# Fitting a nanobody to ribosomal protein S6

A lone tryptophan sits among the strands of 30S ribosomal protein S6 from Treponema pectinovorum, in a surface that mixes greasy and charged side chains. That surface is the target for a 124-residue nanobody.

Target sequence: MRKYELMTIFPIEEDKFKTASDAVRAVLAKFGATVDKEESYGDRDLTYVINKNKRGRFLLLTVSANPAKISEIETQLKLTNNLLKWLFVKIEDEKNN

Starting nanobody: QVQLQESGGGLVQAGGSLKLSCTASGLIFEDYAMGWFRQIARKKREFVASIIFLGLIKNYLDSVKGRFIISRDDAKNTLYLQMNSLKPEDTAVYYCAAKRGLRLRPSEDDFSYWGQGTQVTVSS

In silico complex, binder last:
């Protein structure tokens, strides 16, 4: 298990945000990943329009995941409705791997 | 292996503009949070600006907000700081800094890699 940071952007409409953020958590859980921390980065204007959204709700997840599963998780995130954009970054972890 | 090199410092009159550059090597640039700090002699380094997440999230020290613009060109592995409406109080050594990840922390302790610094001097 390695530590990752996953930044996500959702629509600002509350129902779309909740459904999509729950779907992201479900994808993570499906592949044995855990969300260790969640930080809201708020609603922000987007540099460019994404799927007809001019603003987005930014959520940073700190995730423990199996490196071998990251590609599969990313494939499922691509298929997640109302997930406007995302980026996984592997971070240096104090836990030895 | 990560190396950061600043350029573009110099002497400028108050009200003027200057653009700093920082070229990075030895990293996958988009994976890194990038920032600018400045140091006035005998003081702790002060956070100036940061940029993360492909440039979608930018943060600024309140006193430079509206005057300074941080940007990045991931294809060139280069971080920029456009400094406009410069004031004598902006006189400092400016440092480029990097850390792996997407977390926002305006503390010098959060950044792992640093450039050598470039002097900016703003005269009256």
């Amino acid at each position: 298990m390695r530590k990752y940071e996953l930044m996500t952007i959702f629509p600002i409409e509350e129902d779309k945000f909740k459904t999509a953020s729950d779907a992201v958590r479900a994808v993570l859980a499906k592949f044995g990943a855990t969300v260790d921390k969640e930080e809201s980065y708020g609603d922000r204007d987007l540099t460019y329009v994404i799927n007809k959204n001019k603003r987005g709700r930014f959520l940073l997840l700190t995730v423990s995941a199996n490196p071998a599963k990251i590609s599969e998780i990313e494939t499922q995130l691509k298929l997640t409705n109302n997930l406007l954009k995302w980026l996984f970054v592997k971070i240096e972890d104090e836990k030895n791997n | 292996q990560v190396q950061l090199q600043e350029s573009g410092g110099g002497l400028v009159q108050a009200g003027g503009s200057l653009k700093l550059s920082c070229t990075a090597s030895g990293l996958i640039f988009e994976d890194y949070a990038m920032g600018w700090f400045r140091q006035i002699a005998r003081k702790k380094r002060e956070f100036v600006a940061s940029i993360i997440f492909l440039g979608l999230i930018k943060n600024y020290l309140d006193s430079v907000k509206g005057r300074f613009i941080i940007s990045r060109d991931d294809a060139k592995n280069t971080l920029y700081l456009q400094m406009n409406s410069l004031k004598p109080e902006d006189t400092a050594v400016y440092y480029c800094a990097a850390k792996r990840g997407l977390r926002l922390r305006p503390s010098e302790d959060d950044f792992s890699y640093w450039g050598q610094g470039t002097q900016v001097t703003v005269s009256s």

All structures and binding effects here are computed estimates that would need confirming by experiment. Each mutant is made from the current lead, initially the starting nanobody, whose binding loops are CDR1, CDR2 and CDR3.

## 1. Positions 108 and 109

The first mutant changes E to S at position 108 and D to N at position 109, two CDR3 acids with no lasting target contact. Is it a worse binder?

No, it is predicted to bind about the same. Neither replacement engages the target, and the lead stands.

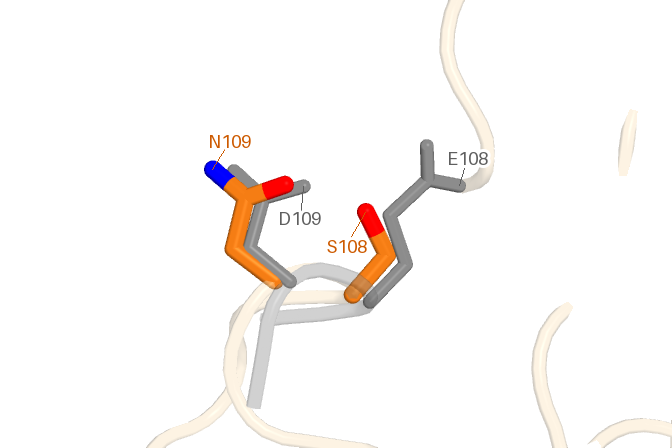
E to S at position 108 and D to N at position 109, with old side chains gray and new ones orange; target residues, otherwise blue, are too distant to appear. Dashes in these pictures mark polar contacts in a single prediction; a bond that most other predictions lack is treated as absent in the text.

## 2. Position 112

The binder's S112, in CDR3, also has no regular partner. Does S to D at position 112 hurt or help?

Neither, by prediction, so it is dropped. The aspartate finds no partner either, while the binder's L104 loses its backbone hydrogen bond to target Y41.

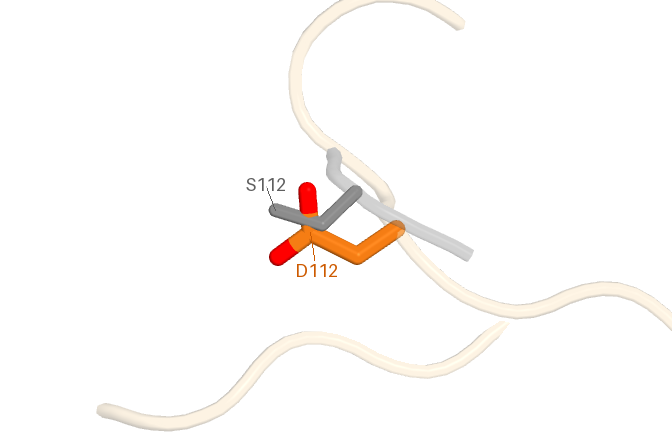
S to D at position 112, with no target residue near enough to draw.

## 3. Positions 53 and 56

In CDR2, F53 lies against target M7, I9, F58, W86 and L87, and L56 against target F58 and K85. Are F to Q at position 53 and L to Y at position 56 worth keeping?

Not especially; predicted binding barely changes, and the lead stays. The glutamine only grazes target L87 and V89, and the tyrosine retains just K85. The contacts don't explain why losing so much packing costs so little.

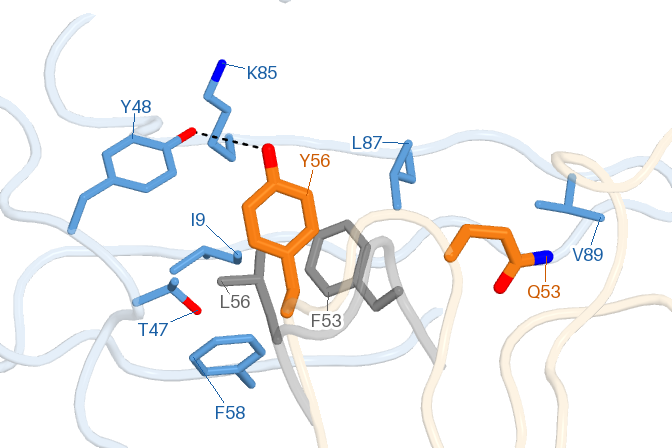
F to Q at position 53 and L to Y at position 56, with target I9, F58, K85, L87 and V89.

## 4. Positions 58 and 108

The binder's K58, in CDR2, brushes target R44, while its E108 has no partner. Do K to T at position 58 and E to A at position 108 weaken binding?

Modelled binding is no weaker, just equivalent, so neither is kept. The threonine skims target T47, and neighboring CDR2 leucines add packing without evident benefit.

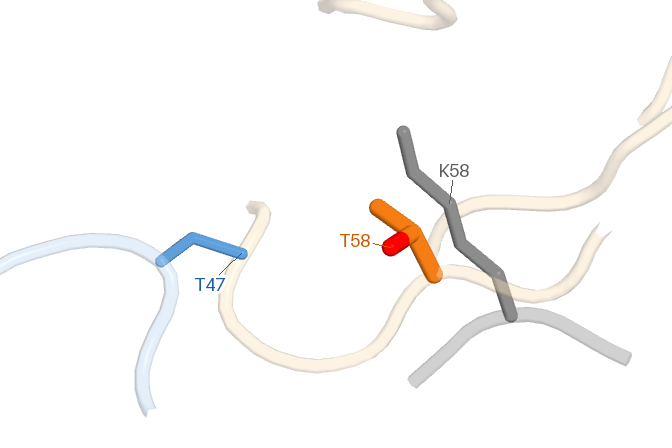
K to T at position 58, beside target T47.

## 5. Position 31

D31, in CDR1, rests on target V89. Is D to Y at position 31 bad news?

No, the prediction is good news, and this becomes the current lead. The tyrosine also rests on target V89, now joined by the binder's R100. An aromatic ring probably suits that greasy valine better than a charged group does.

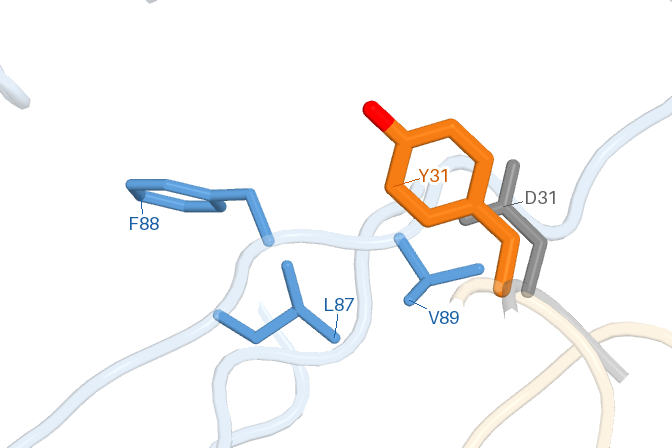
D to Y at position 31, with target L87, F88 and V89.

## 6. Position 100

R100, in CDR3, leans on target V89 and hydrogen-bonds to the backbone of target K90. Does R to P at position 100 make a worse binder?

Yes, it is predicted to bind worse, so arginine stays. Both contacts vanish, presumably because proline lacks the reach and cannot donate a hydrogen bond.

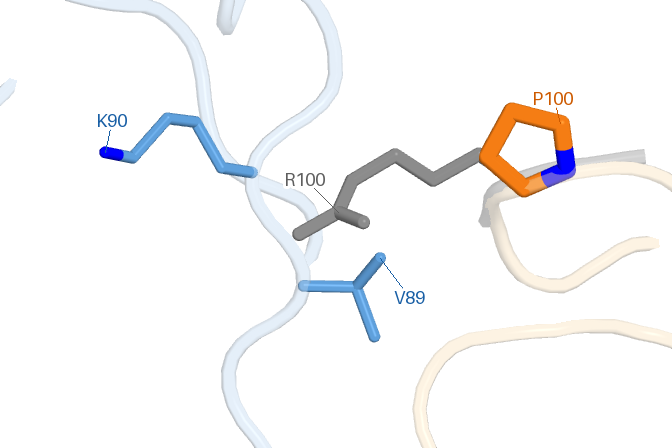
R to P at position 100, with target V89 and K90.

## 7. Positions 30 and 101

E30, in CDR1, meets target L87, and G101, in CDR3, grazes target E5, V89 and I91. Do E to F at position 30 and G to L at position 101 hurt or help?

They hurt predicted binding badly and are discarded. No reliable bound arrangement emerges. Leucine may crowd a spot that suits tiny glycine, but either mutation could be responsible.

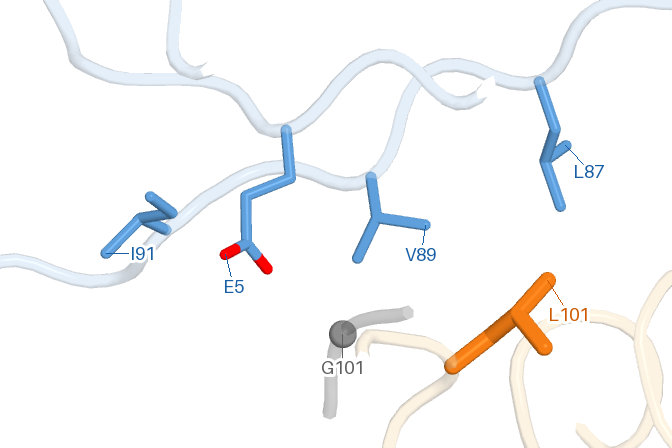
G to L at position 101, with target E5, L87, V89 and I91.

## 8. Positions 30 and 108

This mutant changes E to R at position 30, which touches target L87, and E to P at position 108, which has no partner. Is the pair worth keeping?

Yes, computed binding improves, and both join the lead. The arginine still meets target L87, and the proline stays unengaged. Altered charge or a stiffer CDR3 might help, but the contacts cannot assign credit.

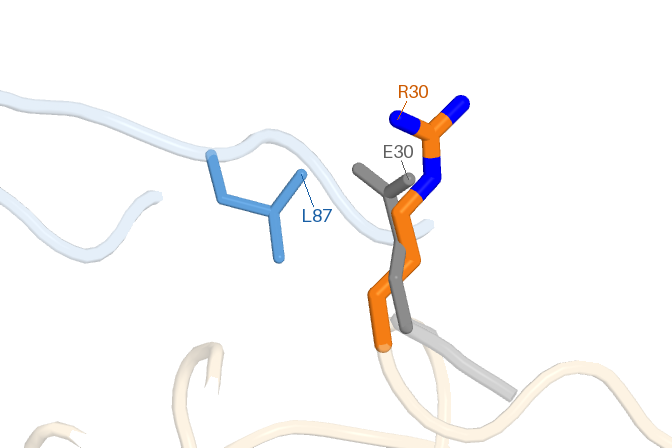
E to R at position 30, beside target L87.

## 9. Position 103

R103, in CDR3, forms salt bridges with target E5 and E39, despite the positive K37 nearby. It also touches target L60 and hydrogen-bonds to T62 and, through its backbone, E5. Does R to T at position 103 weaken binding?

Yes, a weaker binder is predicted, and arginine remains. Threonine trades those contacts for packing and a hydrogen bond with target Y41, apparently a poor exchange for charge pairing.

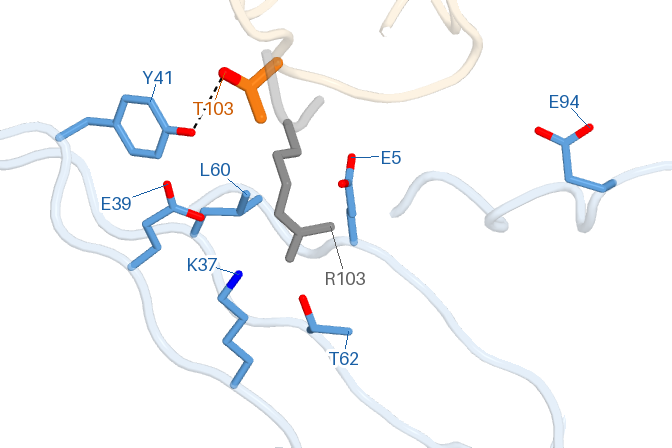
R to T at position 103, with target E5, K37, E39, Y41, L60 and T62.

## 10. Position 58

In the current lead, the binder's K58 has no persistent contact. Is K to Q at position 58 bad news?

The prediction is neither good nor bad, so lysine stays. Glutamine only brushes target R44, suggesting a peripheral position.

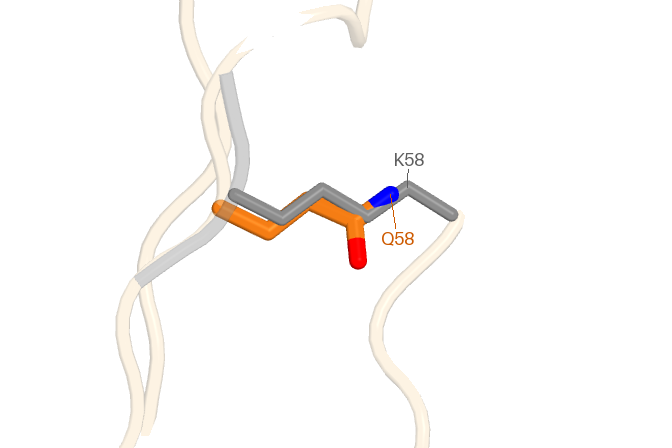
K to Q at position 58, with no target residue near enough to draw.

## 11. Position 106

P106, in CDR3, has no firm hold on the target. Is the binder worse after P to T at position 106?

No, it is expected to bind better, and takes the lead. Threonine makes no lasting contact itself, but the binder's I52 and L104 now press against target Y41. Removing proline's constraint may let the loops settle more snugly.

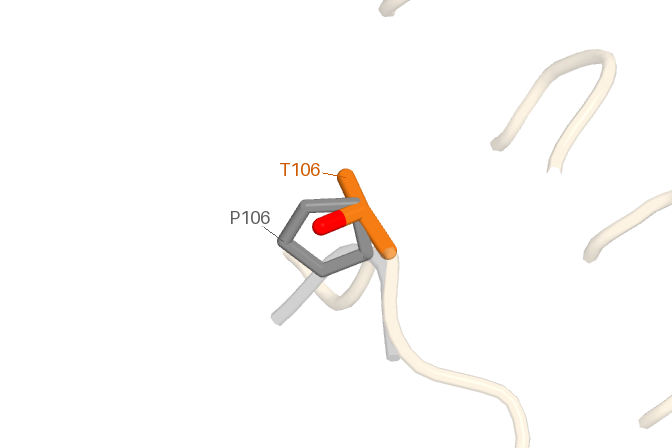
P to T at position 106, with no target residue near enough to draw.

## 12. Positions 101 and 103

The binder's G101 skims target E5, V89 and I91, while its R103 pairs with target E5 and E39 and touches L60. Do G to L at position 101 and R to F at position 103 hurt or help?

They hurt severely in the model and are dropped. The nanobody shifts, leucine lands on target L87, and phenylalanine merely grazes Y41, with the salt bridges gone. Crowding and lost charge pairing may both contribute.

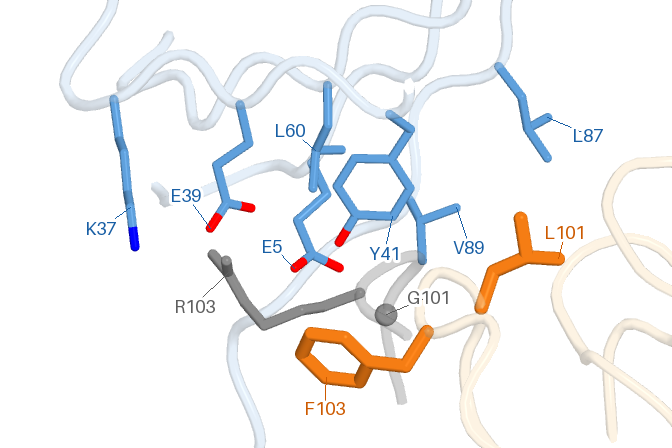
G to L at position 101 and R to F at position 103, with target E5, E39, Y41 and L87.

## 13. Position 56

The binder's L56 sits against target F58 and K85. Would L to F at position 56 be worth keeping?

Yes, predicted binding improves, making this the current lead. The ring keeps both partners and adds target I9, L46, T47, Y48 and I50. It seems to fill a largely hydrophobic hollow between strands and loop.

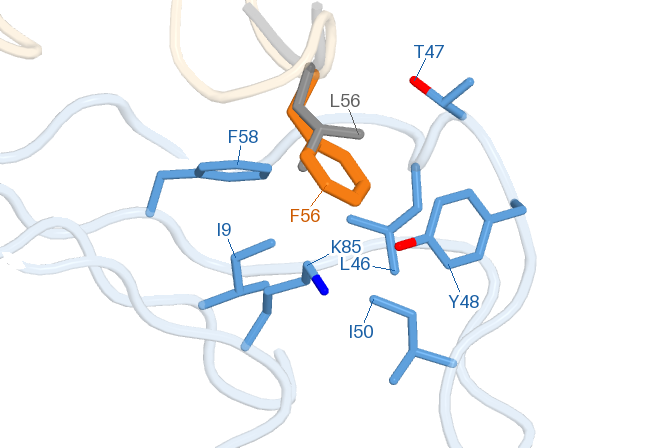
L to F at position 56, with target I9, L46, T47, Y48, I50, F58 and K85.

## 14. Position 56

The binder's F56 now spans that patch of strands and loop. Does F to N at position 56 make a weaker binder?

Yes, modelled binding is weaker, so phenylalanine stays. Asparagine only skims target T47 and is probably too small and polar for the hollow. A new salt bridge from binder K99 to target E94 does not make up the loss.

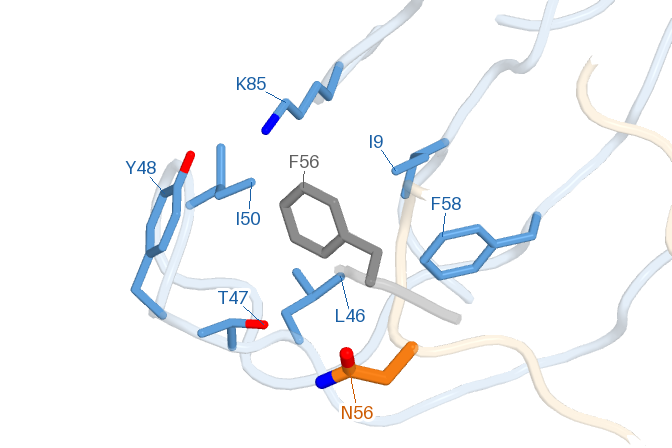
F to N at position 56, with target I9, T47, Y48, F58 and K85.

## 15. Position 103

In this lead, R103 pairs with target E39 and touches L60, close to K37. Is R to M at position 103 bad news?

Yes, it is bad news for predicted binding, and the lead holds. Methionine makes only glancing contact with target E5, E39, Y41 and L60. Length without positive charge appears insufficient.

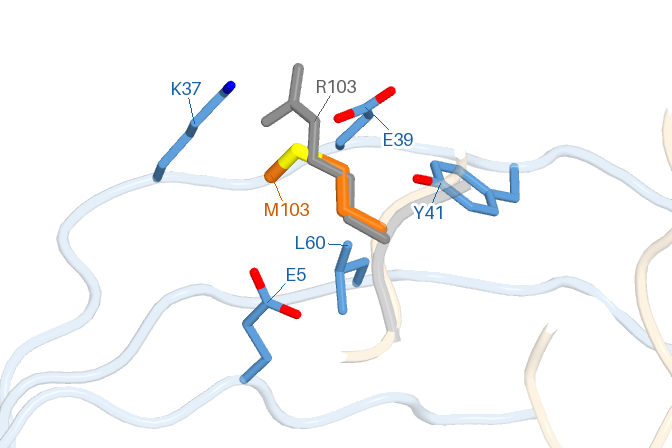
R to M at position 103, with target E5, K37, E39, Y41 and L60.

## 16. Positions 100 and 102

In CDR3, R100 holds target V89 and K90, while L102 covers target E5, M7, L87 and V89 and hydrogen-bonds to E5 through its backbone. Is the binder worse after R to D at position 100 and L to G at position 102?

Yes, far worse by prediction, and neither is kept. The model cannot place the nanobody with confidence. Reversing a charge and removing a hydrophobic anchor could each contribute.

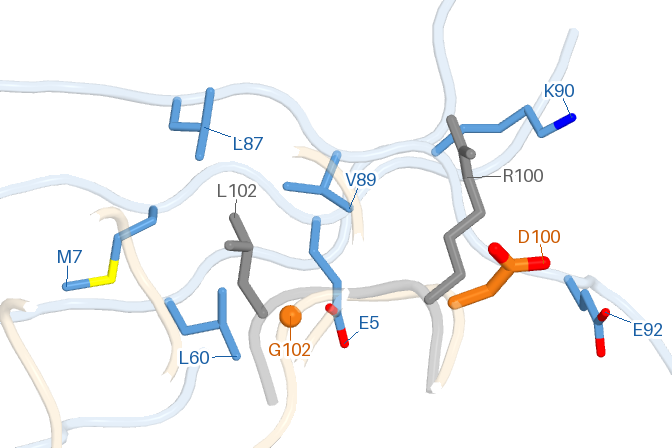
R to D at position 100 and L to G at position 102, with target E5, M7, V89 and K90.

## 17. Position 53

The binder's F53 nestles among target M7, I9, F58, K85, W86 and L87. Does F to G at position 53 hurt or help?

It hurts computed binding and is set aside. Glycine holds none of these contacts, and the binder's F56 loses some packing, although its L54 picks up target M7 and I9. Since glutamine was tolerated here alongside tyrosine at position 56, the trouble may be having no side chain to support the loop.

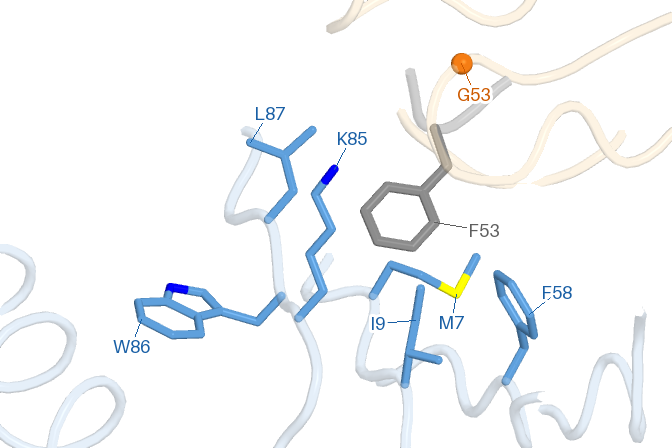
F to G at position 53, with target M7, I9, F58, K85, W86 and L87.

## 18. Positions 56 and 102

The binder's F56 fills the hollow by target Y48, and its L102 contacts target E5, M7, L87 and V89. Are F to W at position 56 and L to P at position 102 worth keeping?

No, predicted binding declines sharply. Tryptophan retains all of phenylalanine's partners, whereas proline loses target L87 and the backbone hydrogen bond to E5. Having no backbone NH, proline is the likelier culprit, though neither mutation is tested alone.

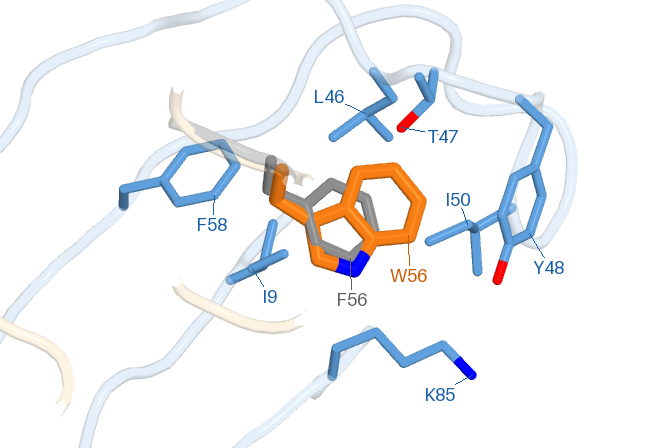
F to W at position 56, with target I9, L46, Y48, I50, F58 and K85.

## What this target wants

The best design is mutant 13, predicted to bind far better than the start, with a confidently modelled interface. It carries E to R at position 30, D to Y at position 31, L to F at position 56, P to T at position 106 and E to P at position 108.

Final nanobody: QVQLQESGGGLVQAGGSLKLSCTASGLIFRYYAMGWFRQIARKKREFVASIIFLGFIKNYLDSVKGRFIISRDDAKNTLYLQMNSLKPEDTAVYYCAAKRGLRLRTSPDDFSYWGQGTQVTVSS

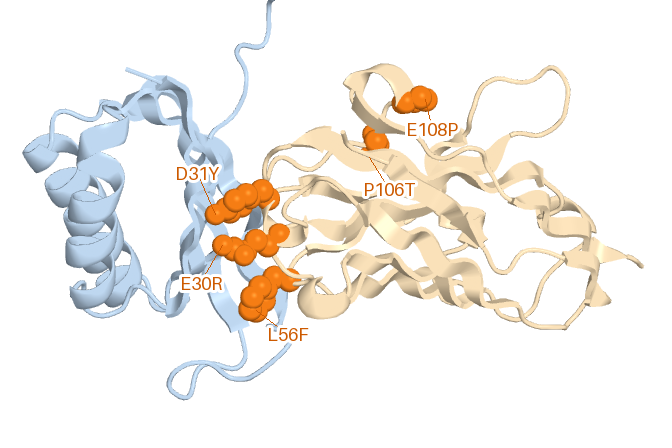
The final complex, with the target pale blue, the binder pale orange and side chains that differ from the start as orange spheres.

The predictions favor broad hydrophobic coverage: binder Y31 on target V89, binder F53 across the strands, and binder F56 reaching the target loop around Y48. The binder's I52, I57 and L104, never mutated here, gather around target Y41.

In CDR3, they favor R100 for reaching the target's K90 backbone, L102 for packing and its backbone bond to target E5, and a positive R103 facing target E39. Threonine at position 106 appears to help indirectly.

They argue against glycine at position 53, asparagine at 56, proline at 100 and uncharged residues at 103. Bulk at 101 and glycine or proline at 102 also look risky, though that evidence comes only from paired mutations.